The starting design is a 116-residue nanobody that sits against two helices and a neighboring strand of a bacterial plasmid stabilization protein. All structures and binding outcomes here are computed predictions, and none has been measured.

Target: MYKIFPYKKAVKYYESLDDKTAKRVNNAIEAISKNPFEGAHIKRLRGTHEGKYRYAVGDLRIVYRVNAEDKTILIEAIGPRGDIYK

Starting nanobody: EVQLVESGGGLVQPGRSLTLSCAASGFTISDYRAGWYRQAPGKQRELVAAIYGGDIFYADSVKGRFTISRDNAKNSIYLQMNSLRPEDTALYYCAALDFSKFKRYWGQGTQVTVSS

Structure prediction before any mutation:
């Protein structure tokens, strides 16, 4: 399993979530840690976000990068799909 | 086994102070982003303050009145609550966030009631 390393803004957003939504995010992070590259909820991002991935959790998105050398997933942001890529 | 136990809640008059304590067992509190949340009746639980290493966060509603601290020797965090207001009435929870699993552990809560 990959090690998870969240950015401060992702942690802050996570801490703002209600318990039900936070549990859905927990399940998503666990899925990402087992296989960060492939899954029904995962897409590789392009353009200004080249080299990053997103995981869809309802109307939320988890944006991350994978550091293959360290086997670490860097969780860069969590937020609504309309805002997350800004 | 991870366990967080809050204490220090009570009934106080507006303008008074309380100190909440949270003792951790089964893990080292300083390895985690630890914090205080509160839930007022009819509202969802909200982050009040958090501490991790040298980083401290406060909600705007409590800045200047509340102070979070950590005592690594006692494996505990504290919330000093000054100038208490009726709107600070809530069940206060201690929490610790495990970055490596992105999982938050909760205490059972301690009630703070601010009333005349």

Numbering runs sequentially along each chain rather than by an antibody scheme. In the nanobody's CDR3, L97 rests on target V11, F99 on P6 and V11, and R104 on Y14, while F102 reaches a hydrophobic patch. R33 in CDR1 forms a salt bridge with target E15, D55 in CDR2 with K8, and framework R45 with D19. Each trial mutates the incumbent, the best design so far, and is compared with it.

Trial 1 changes F to I at position 102, a predicted loss. The phenylalanine lies among target P6, V11, Y14, V25, I29 and I78, whereas the variant cannot be placed with confidence. Isoleucine is also hydrophobic, but probably covers less of this patch than the flat ring does.

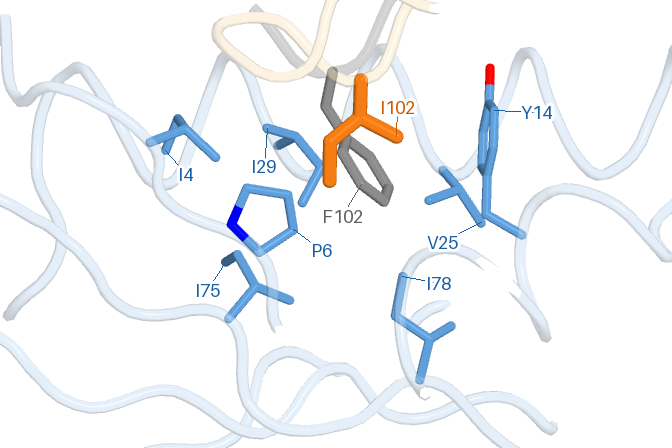
F to I at position 102, with the old side chain gray, the new one orange, and target residues including P6, Y14 and I29 blue. Each close-up shows one of several predicted models, with close polar atoms joined by dashes; the text goes by what most predictions agree on, which may be fewer bonds.

Trial 2 combines R to A at position 33, S to W at position 100 and R to W at position 104. The variant is far inferior by the score and has no reliable pose. Before mutation, R33 pairs with target E15, S100 grazes I4 and R104 lies on Y14. Alanine cannot keep the salt bridge, though this trial does not separate the three effects.

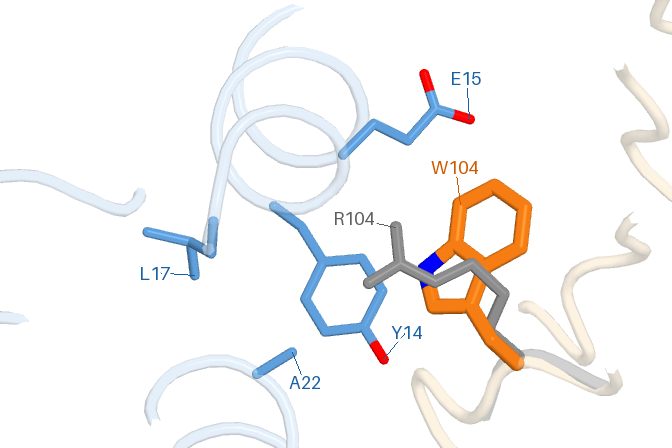
R to W at position 104, overlaid on the incumbent's pose, near target Y14, E15, L17 and A22.

Trial 3 tests R to W at position 104 alone and gives a large predicted loss. With the arginine gone from target Y14, the pose becomes uncertain. A flexible, charged chain may fit beside that tyrosine where a rigid indole cannot. This mutation could by itself account for a loss like that in trial 2.

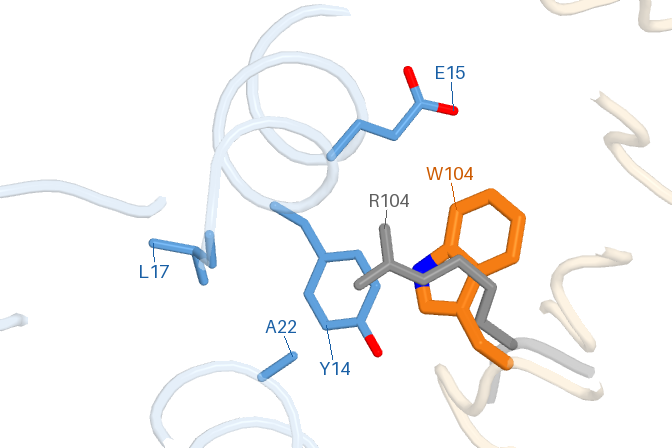
R to W at position 104 beside target Y14, E15, L17 and A22.

In trial 4, R to N at position 33, D to R at position 55 and F to W at position 99 are together predicted to destabilize the complex greatly. No dependable pose emerges. The mutations remove the charged partners of target E15 and K8, put a positive charge where K8 could repel it, and enlarge the ring that meets P6 and V11. Any of these may contribute.

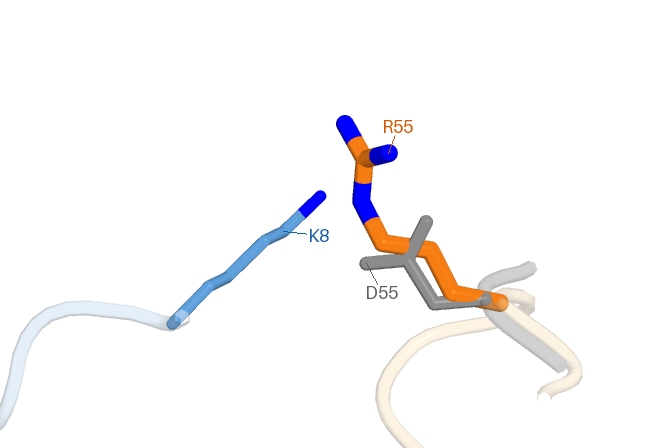
D to R at position 55, overlaid on the incumbent's pose, with target K8.

Trial 5, L to V at position 97, is inferior by the score. The leucine touches target V11, and the shorter valine may fail to reach it, although the variant's placement is too uncertain to confirm that.

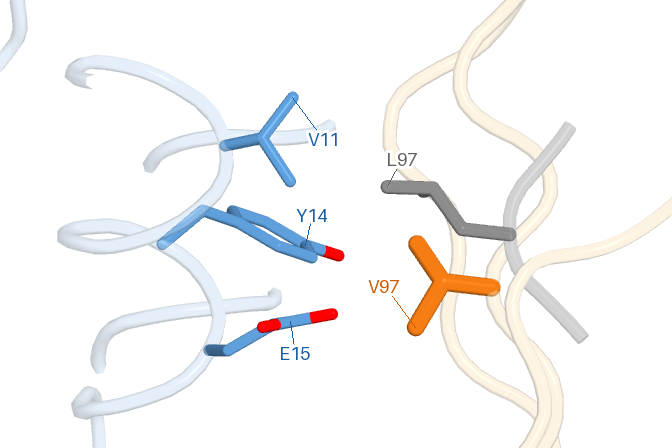
L to V at position 97 with target V11, Y14 and E15.

Trial 6 makes K to I at position 101, F to V at position 102 and R to Y at position 104, for a large predicted loss. K101 only brushes target I29, while F102 covers the hydrophobic patch and R104 lies against Y14. The new contacts cannot be assigned, but the result agrees with the earlier single mutations at 102 and 104.

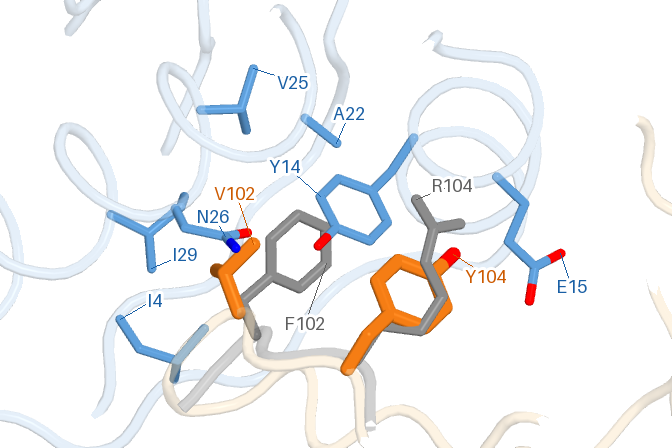
F to V at position 102 and R to Y at position 104, overlaid on the incumbent's pose, near target Y14, E15 and I29.

Trial 7 brings together R to Y at position 33, G to T at position 54 and K to R at position 103. It is far inferior by the score, with no settled pose. G54 has no consistent target contact and K103 only skims Y14, so the removal of R33's salt bridge to E15 is a plausible, unisolated cause.

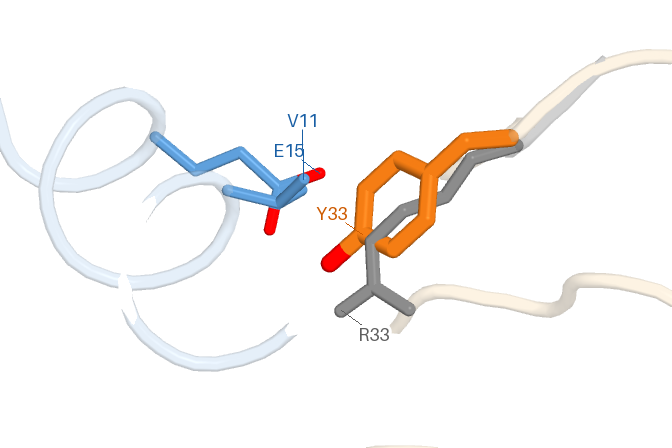
R to Y at position 33, overlaid on the incumbent's pose, with target V11 and E15.

Trial 8 isolates R to N at position 33, which is predicted to destabilize the complex greatly. Arginine lies along target V11 and offers a positive charge to E15. Asparagine is short and neutral, and its variant cannot be placed reliably. Since the alanine and tyrosine variants also lack the charge, the site appears to favor a long, basic side chain.

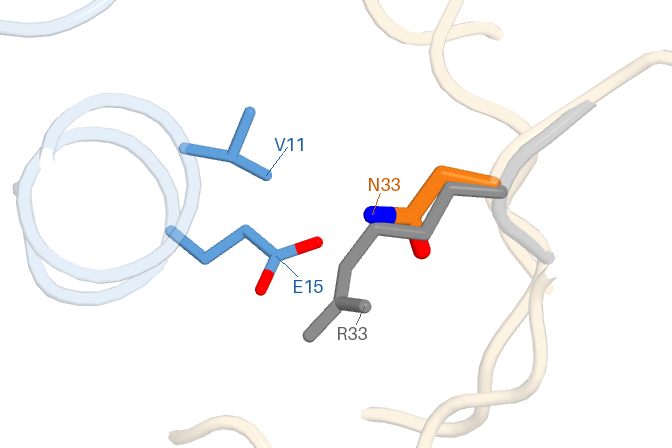
R to N at position 33, overlaid on the incumbent's pose, with target V11 and E15.

Trial 9 changes F to S at position 102, and the predicted loss is large. The ring's contacts around target P6, Y14 and I29 give way to an uncertain pose. Serine gives up both bulk and hydrophobicity, which may be why it fares worse than isoleucine. The starting design remains the incumbent.

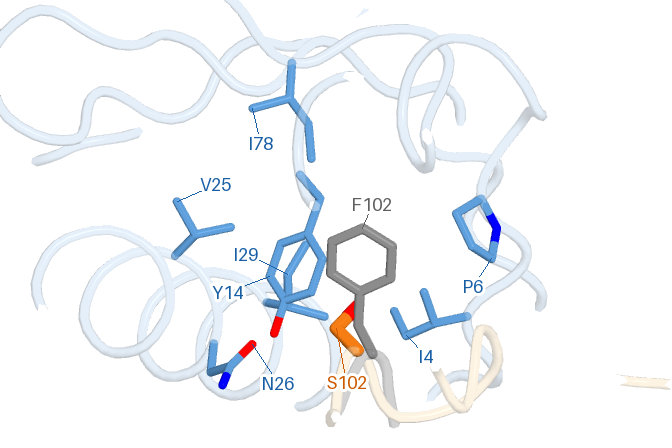
F to S at position 102 among target residues including P6, Y14, V25 and I29.

Trial 10 changes F to L at position 99, a large predicted gain that makes this variant the incumbent. Leucine rests on target P6 and V11 just as phenylalanine does, so the contacts do not explain the difference. It may fit that surface more comfortably in this version of the loop.

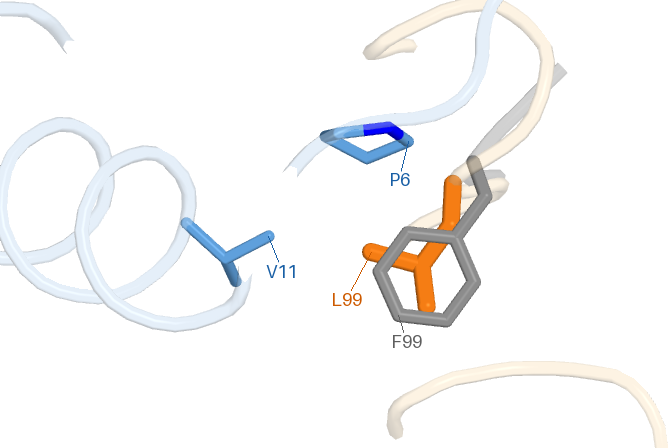
F to L at position 99 with target P6 and V11.

Trial 11, F to D at position 57, is predicted to stabilize the complex and is carried forward. The CDR2 phenylalanine has no lasting target contact, whereas aspartate joins D55 in a salt bridge to target K8. The added charge pairing seems to outweigh the loss of framework L47's contact with target E15.

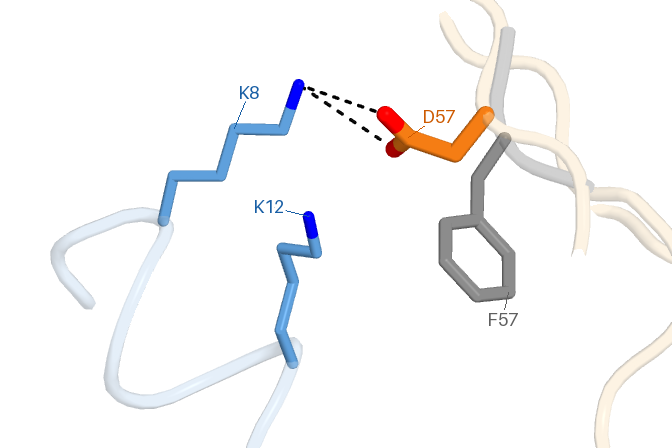
F to D at position 57 with target K8 and K12.

Trial 12 combines D to T at position 31, L to F at position 99 and K to T at position 101. The variant is superior by the score and becomes the incumbent. Position 31 makes no regular contact either way, position 99 stays on target P6 and V11, and the faint contact at 101 moves from I29 to I4. Nearby, F102 gains target I4 and leaves I78, and L97 loses a contact with Y14. No single mutation can take the credit, so this does not show that phenylalanine beats leucine at 99.

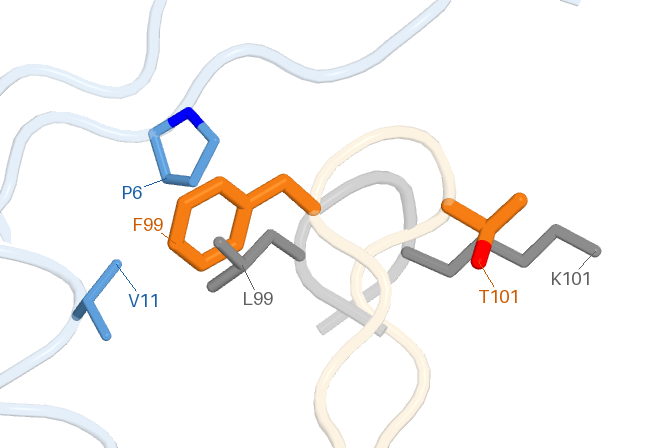
L to F at position 99 and K to T at position 101 with target P6 and V11.

Trial 13 makes D to K at position 57, F to Y at position 99 and S to L at position 100, giving a large predicted loss. In the incumbent, D57 pairs with target K8, F99 covers P6 and V11, and S100 forms a backbone-to-backbone hydrogen bond with I4. The variant has no trustworthy pose. Repulsion between the lysines is one possible cause, and a disturbed CDR3 is another.

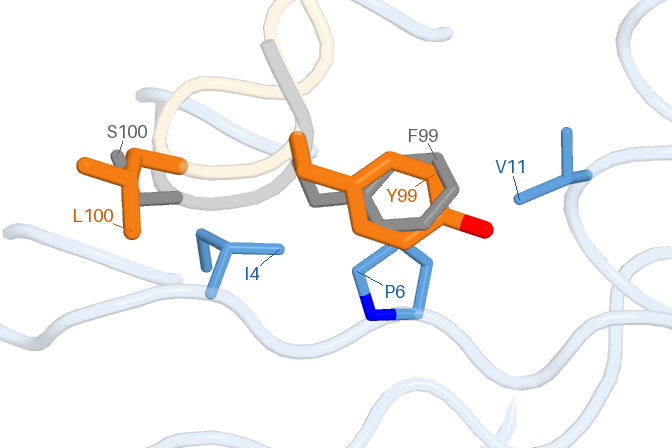
F to Y at position 99 and S to L at position 100 with target I4, P6 and V11.

In trial 14, F to D at position 99, T to D at position 101 and F to V at position 102 leave the design far inferior by the score. Its placement is unresolved. T101 only grazes target I4, but both phenylalanines cover nonpolar surface, which probably suits neither a charge at 99 nor a smaller side chain at 102.

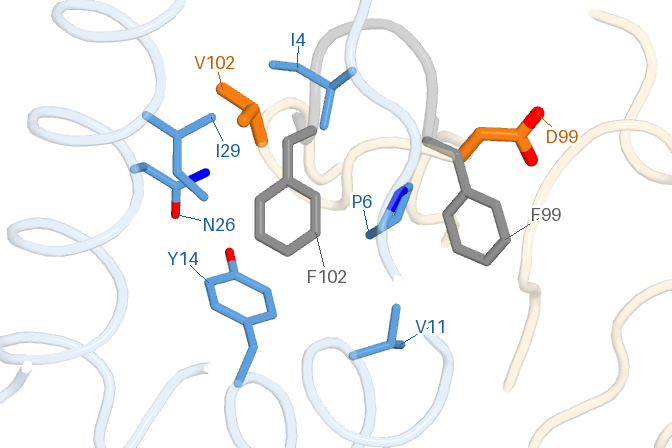
F to V at position 102 and F to D at position 99, overlaid on the incumbent's pose, near target P6, V11 and Y14.

Trial 15, D to F at position 57, is predicted to destabilize the complex. The salt bridge to target K8 gives way to a glancing contact with K12, and the binder's L47 returns to E15. This mirrors trial 11 and supports the value of an acid here.

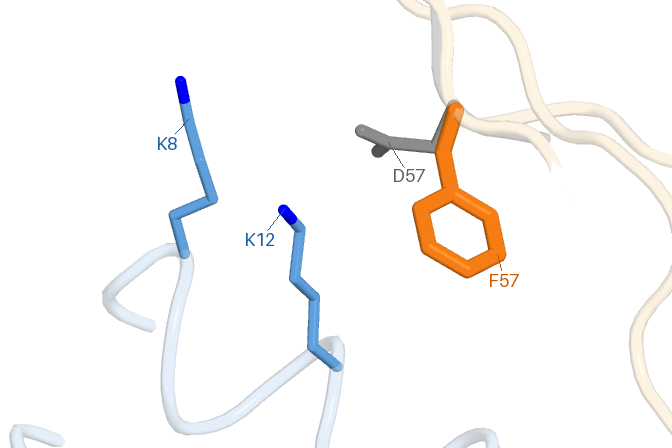
D to F at position 57 with target K8 and K12.

Trial 16 changes F to V at position 99, a predicted loss. Valine keeps target P6 but no longer reaches V11, and both S100's hydrogen bond and F102's contact with I4 disappear. L97 gains contact with target Y14, while F102 gains I78 and a backbone hydrogen bond to Y14, apparently without compensating. Valine may be too short for a gap that leucine and phenylalanine both span.

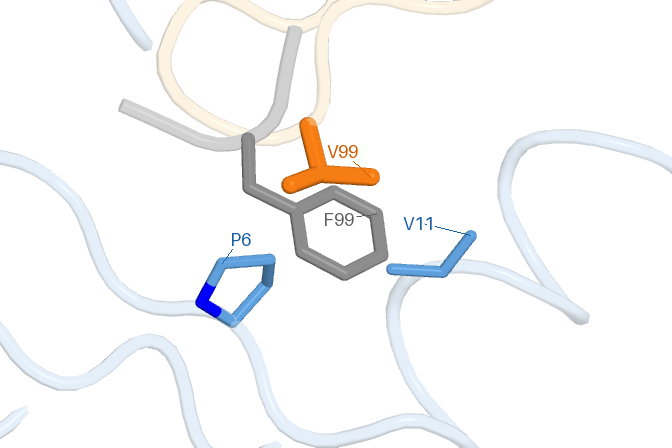
F to V at position 99 with target P6 and V11.

Trial 17, D to I at position 55, is far inferior by the score. Isoleucine merely brushes target K8, where aspartate forms a salt bridge. D57 is still present, which suggests that it cannot stand in for the acid at 55.

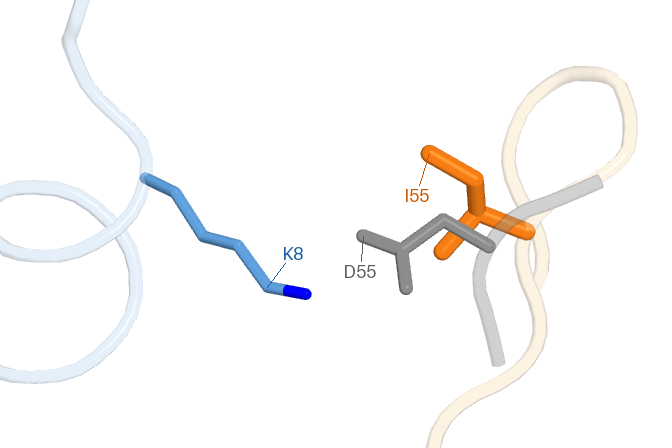
D to I at position 55 with target K8.

Trial 18 changes F to Y at position 102 and is predicted to destabilize the complex greatly. Tyrosine keeps target P6, Y14, I29 and a backbone hydrogen bond to N26. It trades I4 for V11 and I78 and adds a backbone hydrogen bond to Y14. Elsewhere, S100 loses its bond to target I4, and framework Q44 lets go of S16 and D18. Accommodating the hydroxyl in a nonpolar site may shift the nanobody at the expense of those contacts.

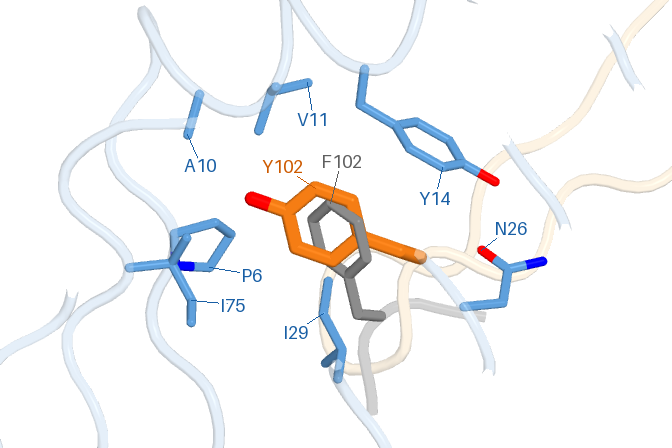
F to Y at position 102 among target residues including P6, V11, Y14, N26 and I29.

The best design overall is the one from trial 12, far superior to the start by the score and with a confidently predicted interface. It differs from the start by D to T at position 31, F to D at position 57 and K to T at position 101.

Final nanobody: EVQLVESGGGLVQPGRSLTLSCAASGFTISTYRAGWYRQAPGKQRELVAAIYGGDIDYADSVKGRFTISRDNAKNSIYLQMNSLRPEDTALYYCAALDFSTFKRYWGQGTQVTVSS

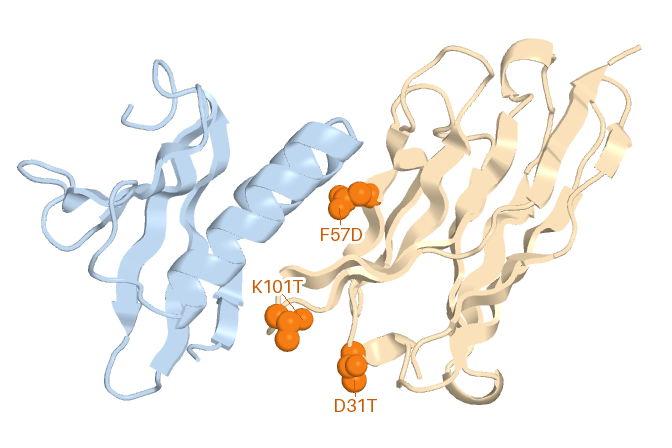
The whole final complex, with the target pale blue, the nanobody pale orange and the side chains that differ from the start as orange spheres.

Against this target, the predictions favor a hydrophobic CDR3 core flanked by complementary charges. Position 102 does best with phenylalanine against target I4, P6, Y14 and I29. Position 99 takes leucine or phenylalanine to span P6 and V11, leucine is preferred to valine at 97, and arginine is favored at 104 beside Y14. Around this core, the favored charges are arginine at 33 for target E15 and aspartates at both 55 and 57 for K8. The best model also holds S100's backbone against target I4, Q44 against S16 and D18, and R45 against D19, though no trial tests those contacts alone. The predictions argue against shrinking the side chains at 97, 99 or 102, adding a hydroxyl at 102, placing tryptophan at 104, and removing the charges that face E15 and K8.